# Editing an antibody Fv against a Burkholderiaceae nucleotidyltransferase domain-containing protein

The binder covered a mixed surface of helices, strands and loops on this Burkholderiaceae nucleotidyltransferase domain-containing protein, where acidic side chains lay among aromatic and aliphatic ones. Every structure and binding effect described here was computed, not measured.

Target sequence (possibly a single domain of the protein): MLKTFGFSEILHDALTPLASEIRLAFVYGSVAQNRDHAGSDVDLMIISDTLTYGQIMAALQPAEQALARPIQVTHYTIKEFLERKQQKHHFIAEVLHHPKLMIIGTEDDIDHTR

Starting Fv: VH: EVKLVESGGDLVKPGGSLKLSCAASGFIFSYKYMSWVRQTPDKRLEWVATIDQDGDEKYYPDSVKGRFTISRDNAKNTLYLQMSSLKSEDTAMYYCARLKSHYNPSFLYWGQGTTVTVSS VL: DIELTQSPSSLTVTAGEKVTMSCKSSQSLFDPDLDLNSLTWYQQKPGQPPKLLIYWASYRASGVPDRFTGSGSGRDFTLTISSVQAEDLAVYYCQNHRNYIITFGAGTKLELK

Modelled complex:
Amino acid sequence: MLKTFGFSEILHDALTPLASEIRLAFVYGSVAQNRDHAGSDVDLMIISDTLTYGQIMAALQPAEQALARPIQVTHYTIKEFLERKQQKHHFIAEVLHHPKLMIIGTEDDIDHTR
Amino acid sequence: EVKLVESGGDLVKPGGSLKLSCAASGFIFSYKYMSWVRQTPDKRLEWVATIDQDGDEKYYPDSVKGRFTISRDNAKNTLYLQMSSLKSEDTAMYYCARLKSHYNPSFLYWGQGTTVTVSS
Amino acid sequence: DIELTQSPSSLTVTAGEKVTMSCKSSQSLFDPDLDLNSLTWYQQKPGQPPKLLIYWASYRASGVPDRFTGSGSGRDFTLTISSVQAEDLAVYYCQNHRNYIITFGAGTKLELK
Repeated sequence: MLKTFGFSEILHDALTPLASEIRLAFVYGSVAQNRDHAGSDVDLMIISDTLTYGQIMAALQPAEQALARPIQVTHYTIKEFLERKQQKHHFIAEVLHHPKLMIIGTEDDIDHTR
Repeated sequence: EVKLVESGGDLVKPGGSLKLSCAASGFIFSYKYMSWVRQTPDKRLEWVATIDQDGDEKYYPDSVKGRFTISRDNAKNTLYLQMSSLKSEDTAMYYCARLKSHYNPSFLYWGQGTTVTVSS
Repeated sequence: DIELTQSPSSLTVTAGEKVTMSCKSSQSLFDPDLDLNSLTWYQQKPGQPPKLLIYWASYRASGVPDRFTGSGSGRDFTLTISSVQAEDLAVYYCQNHRNYIITFGAGTKLELK
């Protein structure tokens, strides 16, 4: 609980300089499902039409060092995300079925993304 | 703690077949791309195969294409490598490895390896 | 396939010295779609599997000491150890993954006096 709280703050702070270019950012995987242990990687989904993967990784480097855990970024444009969601792509369907920790945006935004 | 434990390495004759297994724990296996990487006796590293989360896409270098098949059983958290038509140059330590991401096929976690020796 | 040439093949240095080693690619490893160089460095200590040190040419993996620095772009990449420690005895490999074709350099062996 305290770990998860401080964790979300570190990620949010790292992404703040990019926030206006991020439609959605949320943690999924073992951390979001409360199945993690020390050393578990952090799975992070970022939806943005304007950011490159390199810009995202540069912003997250301090957070990866501060957390002492690998951060695994999945980046989609809005179109790519919607296509995979509508097609019920197996990976996306699993991610959306399980708990998520929203960093930027809300769960309602996932359902109403255009 | 992430653990990758390989098994199934053995001594086989040229032309033979062998199936390697890798038991994975400490992460959500079905979310991750997985690979096999081998290290030959001269200490060179060679990528062998990569498989996506669902087993829909599989990638191989030309040196093993058509002879090796990577597969996974997500219900058992197990990665496999089916090897056939084995050659002496396939002699190596075989590592199970987990990629950092599909954008970055760097190998973030490695097992301890299992040894395959192909000899007459 | 992209060939990686590492130099030198081996180094012998005294603890505390700065070490620089090179990885040169036959083709550019810059991916303009990702805005990153597809070059990774590994450390392999005797009797152990390789360990990820540096990814995307310059980003230290979690838990890697600050003395390790990756630099370079395009075709020419460098791994620097600012003050070599006894535990840095290892073989260092570079890896490319441009276009998802994975190849490795032959390694640079670091030995201490």

Numbering is sequential along each chain, not a standard antibody scheme. Binder residues are marked heavy or light, and all others belong to the target. Each step was made on the current lead, the best design up to that point, and compared with it.

## Step 1: heavy L108Y

Heavy L108Y, in CDR-H3, left predicted binding about the same. Tyrosine rested against P70 as leucine had, so the larger ring found no new partner. The starting design remained the current lead.

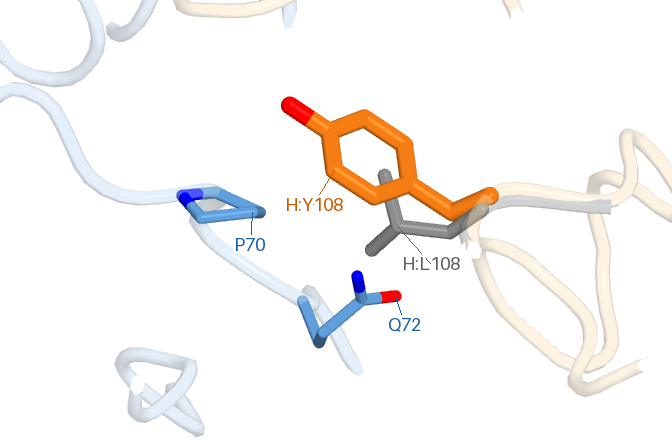
Heavy L108Y near P70 and Q72, with the old side chain in gray, the new one in orange and target residues in blue. These views use one predicted model apiece and draw its polar contacts as dashes; the description keeps to bonds found in a majority of the models.

## Step 2: heavy K100R

The prediction hardly moved with heavy K100R, also in CDR-H3. Arginine kept the lysine's salt bridge to E64 and hydrogen bond to the I71 backbone, adding a backbone hydrogen bond to Q72. Either cation seemed to serve, and lysine stayed.

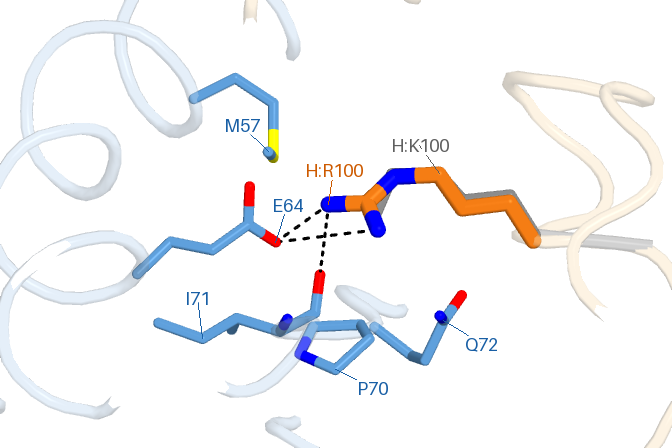
Heavy K100R with E64, I71 and Q72.

## Step 3: heavy K32Y and light Y59L

Together, heavy K32Y (CDR-H1) and light Y59L (CDR-L2) came out level in the prediction. The new tyrosine traded salt bridges with D41 and D43 for a hydrogen bond to D43, while leucine still lay against M57 and Q61. New hydrogen bonds from heavy K100 to Q72 and from the light R60 backbone to Q61 may have compensated. Neither edit was kept.

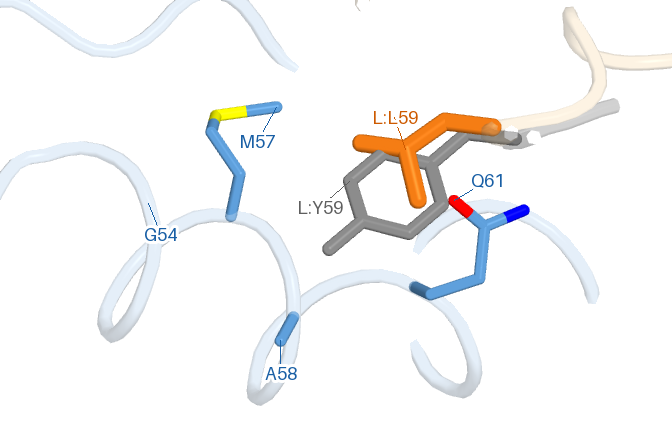
Light Y59L beside M57, A58 and Q61.

## Step 4: light L36H

Light L36H, in CDR-L1, was predicted to impair binding. Leucine had nestled against Y53 and G54, whereas the histidine could not be placed with confidence. A polar ring may suit this nonpolar patch poorly, though the uncertain placement makes that tentative. Leucine was retained.

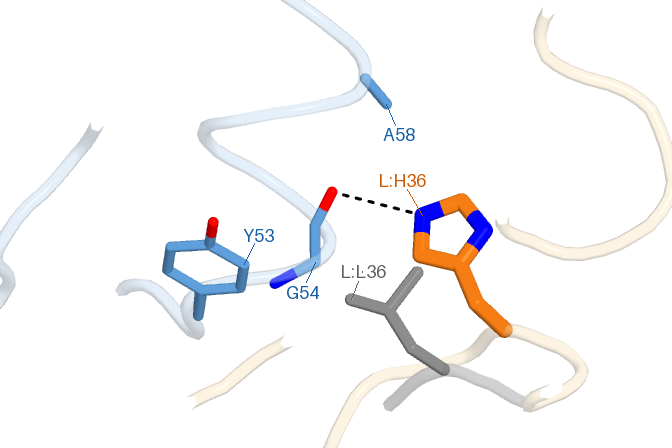
Light L36H near Y53, G54 and A58.

## Step 5: heavy K32R and light Y59F

With heavy K32R and light Y59F, the modelled interface improved. Arginine preserved the salt bridges to D41 and D43 and also pressed against D41, plausibly helped by its broad, flat charged group. Phenylalanine added A58 to the existing contacts with M57 and Q61.

Elsewhere, packing was lost between heavy Y31 and G29, heavy Q53 and F91, and heavy Y103 and T74. This step alone could not apportion the gain, and both edits entered the current lead.

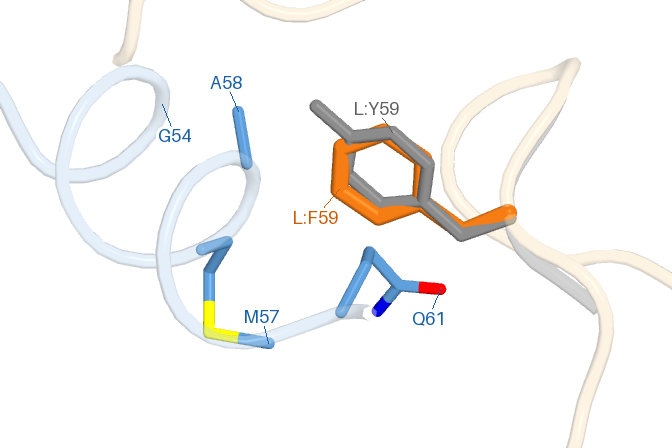
Light Y59F alongside M57, A58 and Q61.

## Step 6: heavy Q53I

Heavy Q53I, in CDR-H2, came out ahead in the prediction. Glutamine had only grazed F91, but isoleucine settled against it. A branched hydrocarbon is probably a better partner for that aromatic ring than a polar amide. The edit was carried forward.

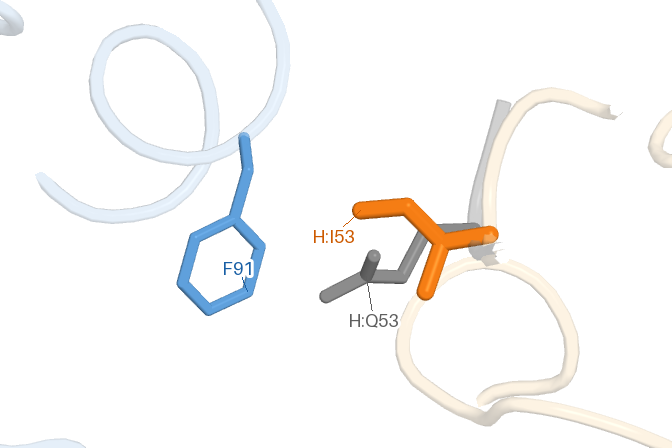
Heavy Q53I next to F91.

## Step 7: light Y55G

The framework edit light Y55G made no appreciable difference to predicted binding. Tyrosine had formed hydrogen bonds with Q61 and E64, and glycine made no lasting target contact. The contacts do not explain why that loss was tolerated. The current lead kept tyrosine.

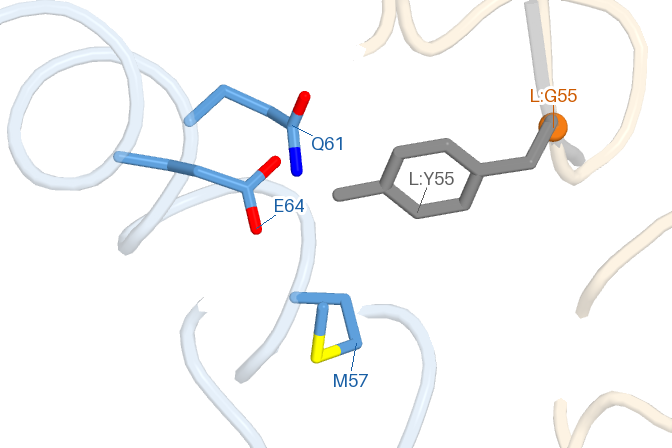
Light Y55G with M57, Q61 and E64.

## Step 8: light Y55W

The modelled interface deteriorated with light Y55W, which was dropped. Tryptophan lost the hydrogen bonds to Q61 and E64 and merely brushed E64. Since glycine had lost those bonds without penalty, an awkward fit of the large ring is the likelier cause.

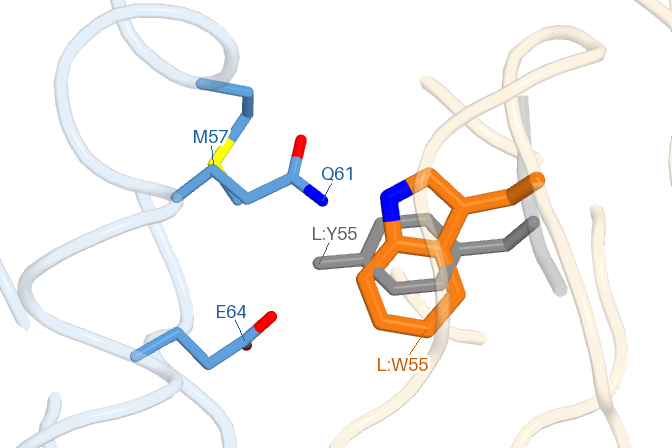
Light Y55W near M57, Q61 and E64.

## Step 9: heavy R32F and light W56F

Pairing heavy R32F with light W56F (CDR-L2) left the prediction roughly unchanged. The heavy-chain phenylalanine gave up the salt bridges to D41 and D43 but lay against D41 and Q72, while the light-chain one maintained the contact with Y53.

Heavy K100 gained hydrogen bonds to Q72 and the I71 backbone, heavy Y103 regained T74, and light S62 lost its packing against A68. The gains may have offset the missing charge. Neither edit was adopted.

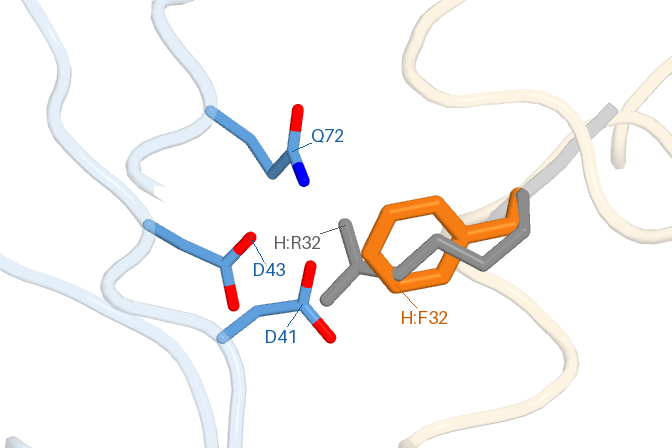
Heavy R32F with D41, D43 and Q72.

## Step 10: heavy L108I

Predicted binding held steady with heavy L108I. Isoleucine touched P70 just as leucine and tyrosine had, suggesting that this contact needs nonpolar surface more than a particular shape. Leucine stayed.

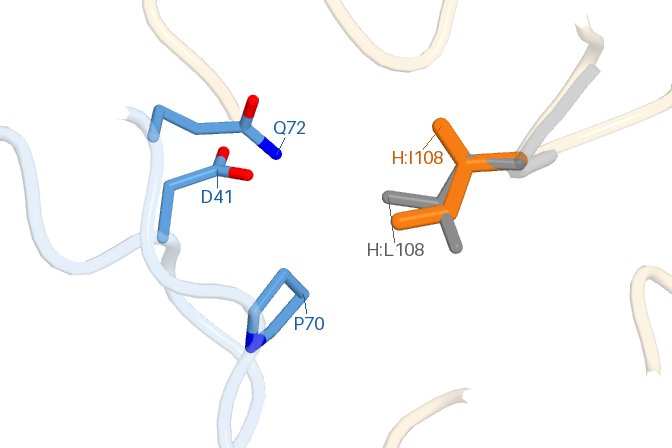
Heavy L108I near D41, P70 and Q72.

## Step 11: light F59Y

Reverting with light F59Y gave about the same prediction. Tyrosine kept M57 and Q61 but lost A58, apparently at little cost. This points to heavy K32R as the likelier source of the gain in step 5, although heavy Q53I had been added since. Phenylalanine remained.

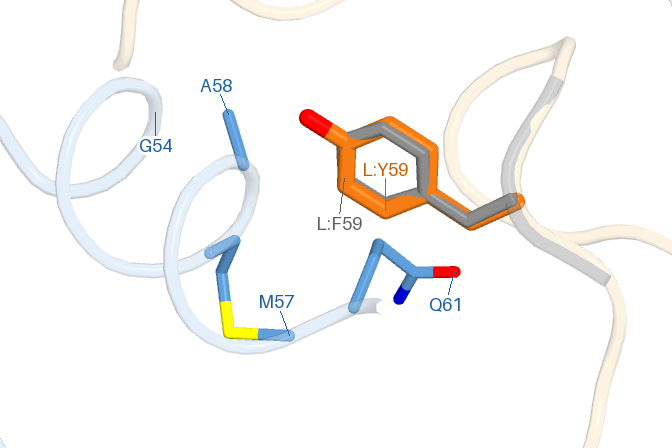
Light F59Y beside M57, A58 and Q61.

## Step 12: light D35H and light F59L

Light D35H (CDR-L1) combined with light F59L came out behind in the prediction. Aspartate had skimmed T52 and G54, and histidine skimmed only T52. Leucine kept Q61 but lost M57 and A58. Light Y55 also lost its hydrogen bond to Q61 and light S62 its packing against A68, while the light R60 backbone gained a bond to Q61.

Thinner coverage of this helix may be responsible, but leucine had been tolerated in step 3, so neither edit can be singled out. Both were discarded.

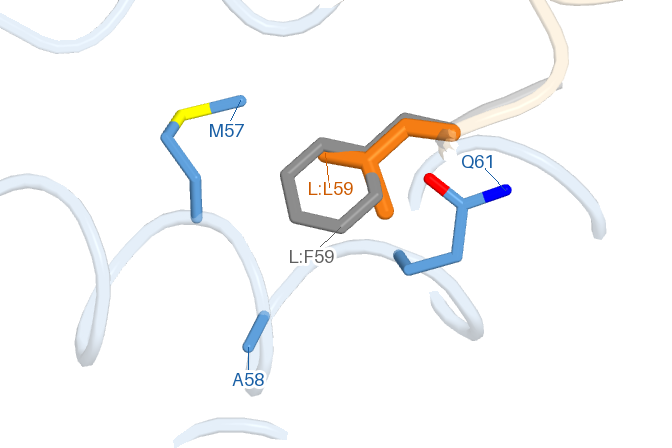
Light F59L with M57, A58 and Q61.

## Step 13: light D33E

Light D33E, in CDR-L1, was neutral in the prediction and was not kept. Both acids made only glancing contact with T52, so the extra length seemed to reach nothing useful.

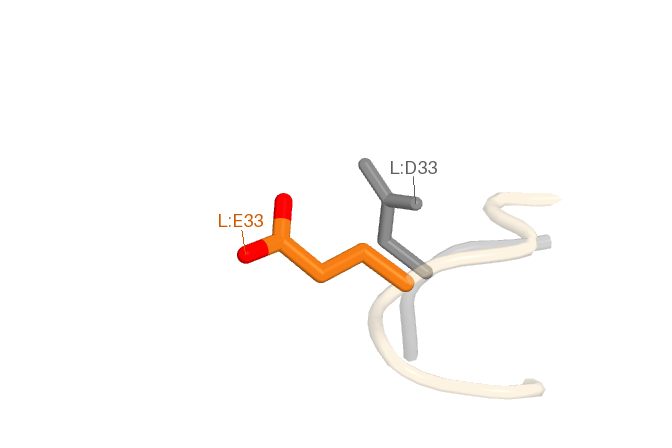
Light D33E, with no target residue close enough to be drawn.

## Step 14: light Y55M

Light Y55M was predicted to impair binding. Methionine replaced the hydrogen bonds to Q61 and E64 with no stable contact, though heavy K100 gained a bond to the I71 backbone. Given the glycine result, nonpolar bulk beside these polar residues may be worse than an empty space. Tyrosine stayed.

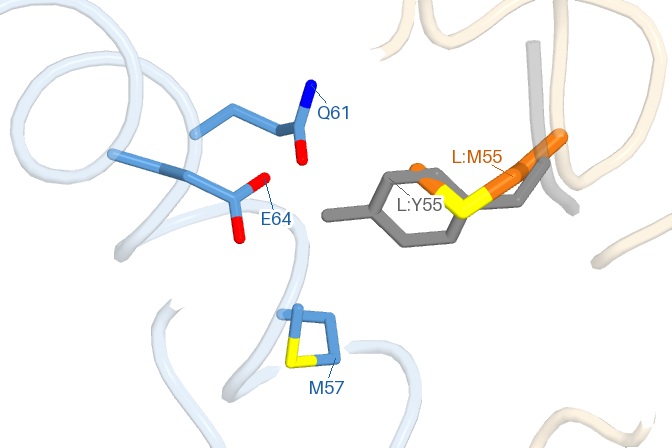
Light Y55M near M57, Q61 and E64.

## Step 15: heavy R32E

Heavy R32E came out behind in the prediction and was set aside. Glutamate put a negative charge beside D41 and D43, where arginine had formed salt bridges. Uncharged rings had been tolerated here in paired edits, so repulsion probably mattered more than the lost bridges.

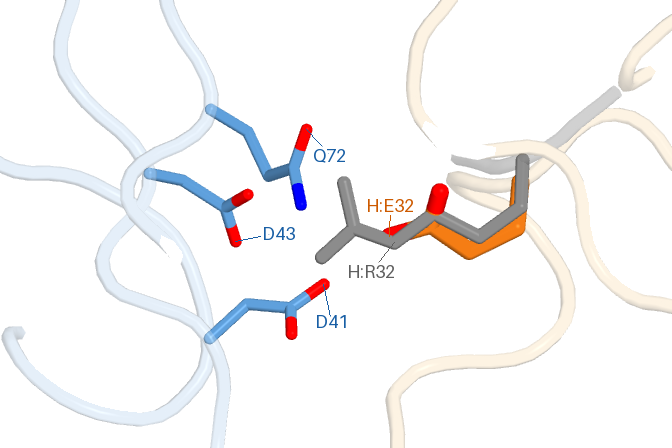
Heavy R32E with D41, D43 and Q72.

## Step 16: heavy N104D

The modelled interface improved with heavy N104D, in CDR-H3, and the edit joined the current lead. Neither asparagine nor aspartate made a persistent target contact. Heavy K100 gained its hydrogen bond to the I71 backbone, and light S62 lost its packing against A68. An indirect effect on loop shape is possible, but the contacts leave the gain unexplained.

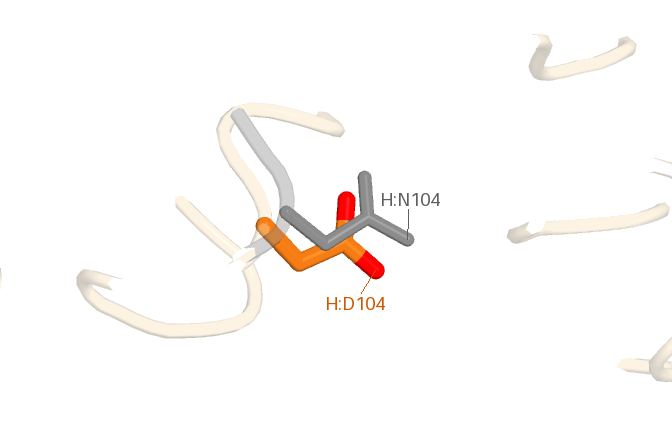
Heavy N104D, with no target residue near enough to be shown.

## Step 17: light Y55W

Repeated on the updated current lead, light Y55W was again predicted to impair binding. Tryptophan preserved the contact with M57 but not the hydrogen bonds to Q61 and E64. Light S62 also lost its bonds to the A68 and R69 backbones and its packing against R69, suggesting that the bulky ring disturbed neighboring CDR-L2. The edit was not kept.

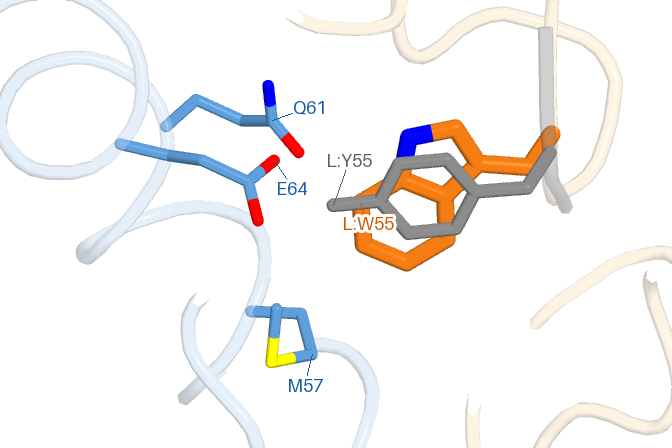
Light Y55W beside M57, Q61 and E64.

## The resulting design

The best design overall came from step 16 and carried heavy K32R, heavy Q53I, heavy N104D and light Y59F. It came out far ahead of the start in the prediction, with a confidently modelled interface.

Final Fv: VH: EVKLVESGGDLVKPGGSLKLSCAASGFIFSYRYMSWVRQTPDKRLEWVATIDIDGDEKYYPDSVKGRFTISRDNAKNTLYLQMSSLKSEDTAMYYCARLKSHYDPSFLYWGQGTTVTVSS VL: DIELTQSPSSLTVTAGEKVTMSCKSSQSLFDPDLDLNSLTWYQQKPGQPPKLLIYWASFRASGVPDRFTGSGSGRDFTLTISSVQAEDLAVYYCQNHRNYIITFGAGTKLELK

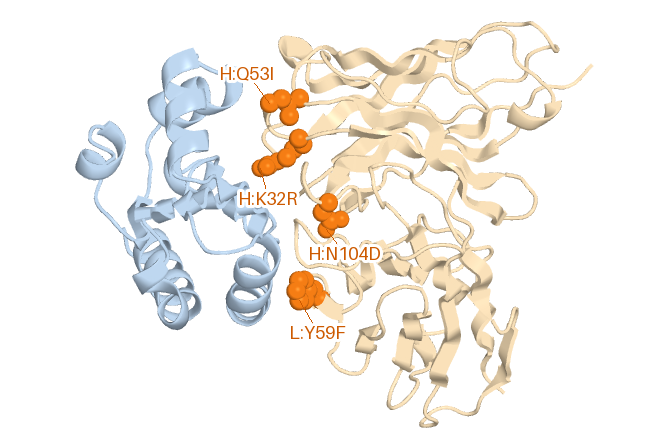
The whole final complex, with the target in pale blue, the binder in pale orange and side chains that differ from the start as orange spheres.

## What this target wants from a binder

The predictions favored positive charge opposite the target's acids: arginine at heavy 32 for D41 and D43, and lysine or arginine at heavy 100 for E64. Heavy R98 also paired with D41, though it was never varied.

Nonpolar patches were best met with nonpolar side chains: isoleucine at heavy 53 against F91, leucine at light 36 against Y53 and G54, and either phenylalanine or tyrosine at light 59 along M57 and Q61. Heavy Y31 and heavy Y103 supplied further aromatic contacts but went untested, while heavy 108 accepted leucine, isoleucine or tyrosine against P70. Tyrosine suited light 55, although glycine was tolerated, and aspartate was favored at heavy 104 for reasons that remained unclear.

The predictions argued against an acid at heavy 32, histidine at light 36, tryptophan or methionine at light 55, and the combination of light D35H with light F59L.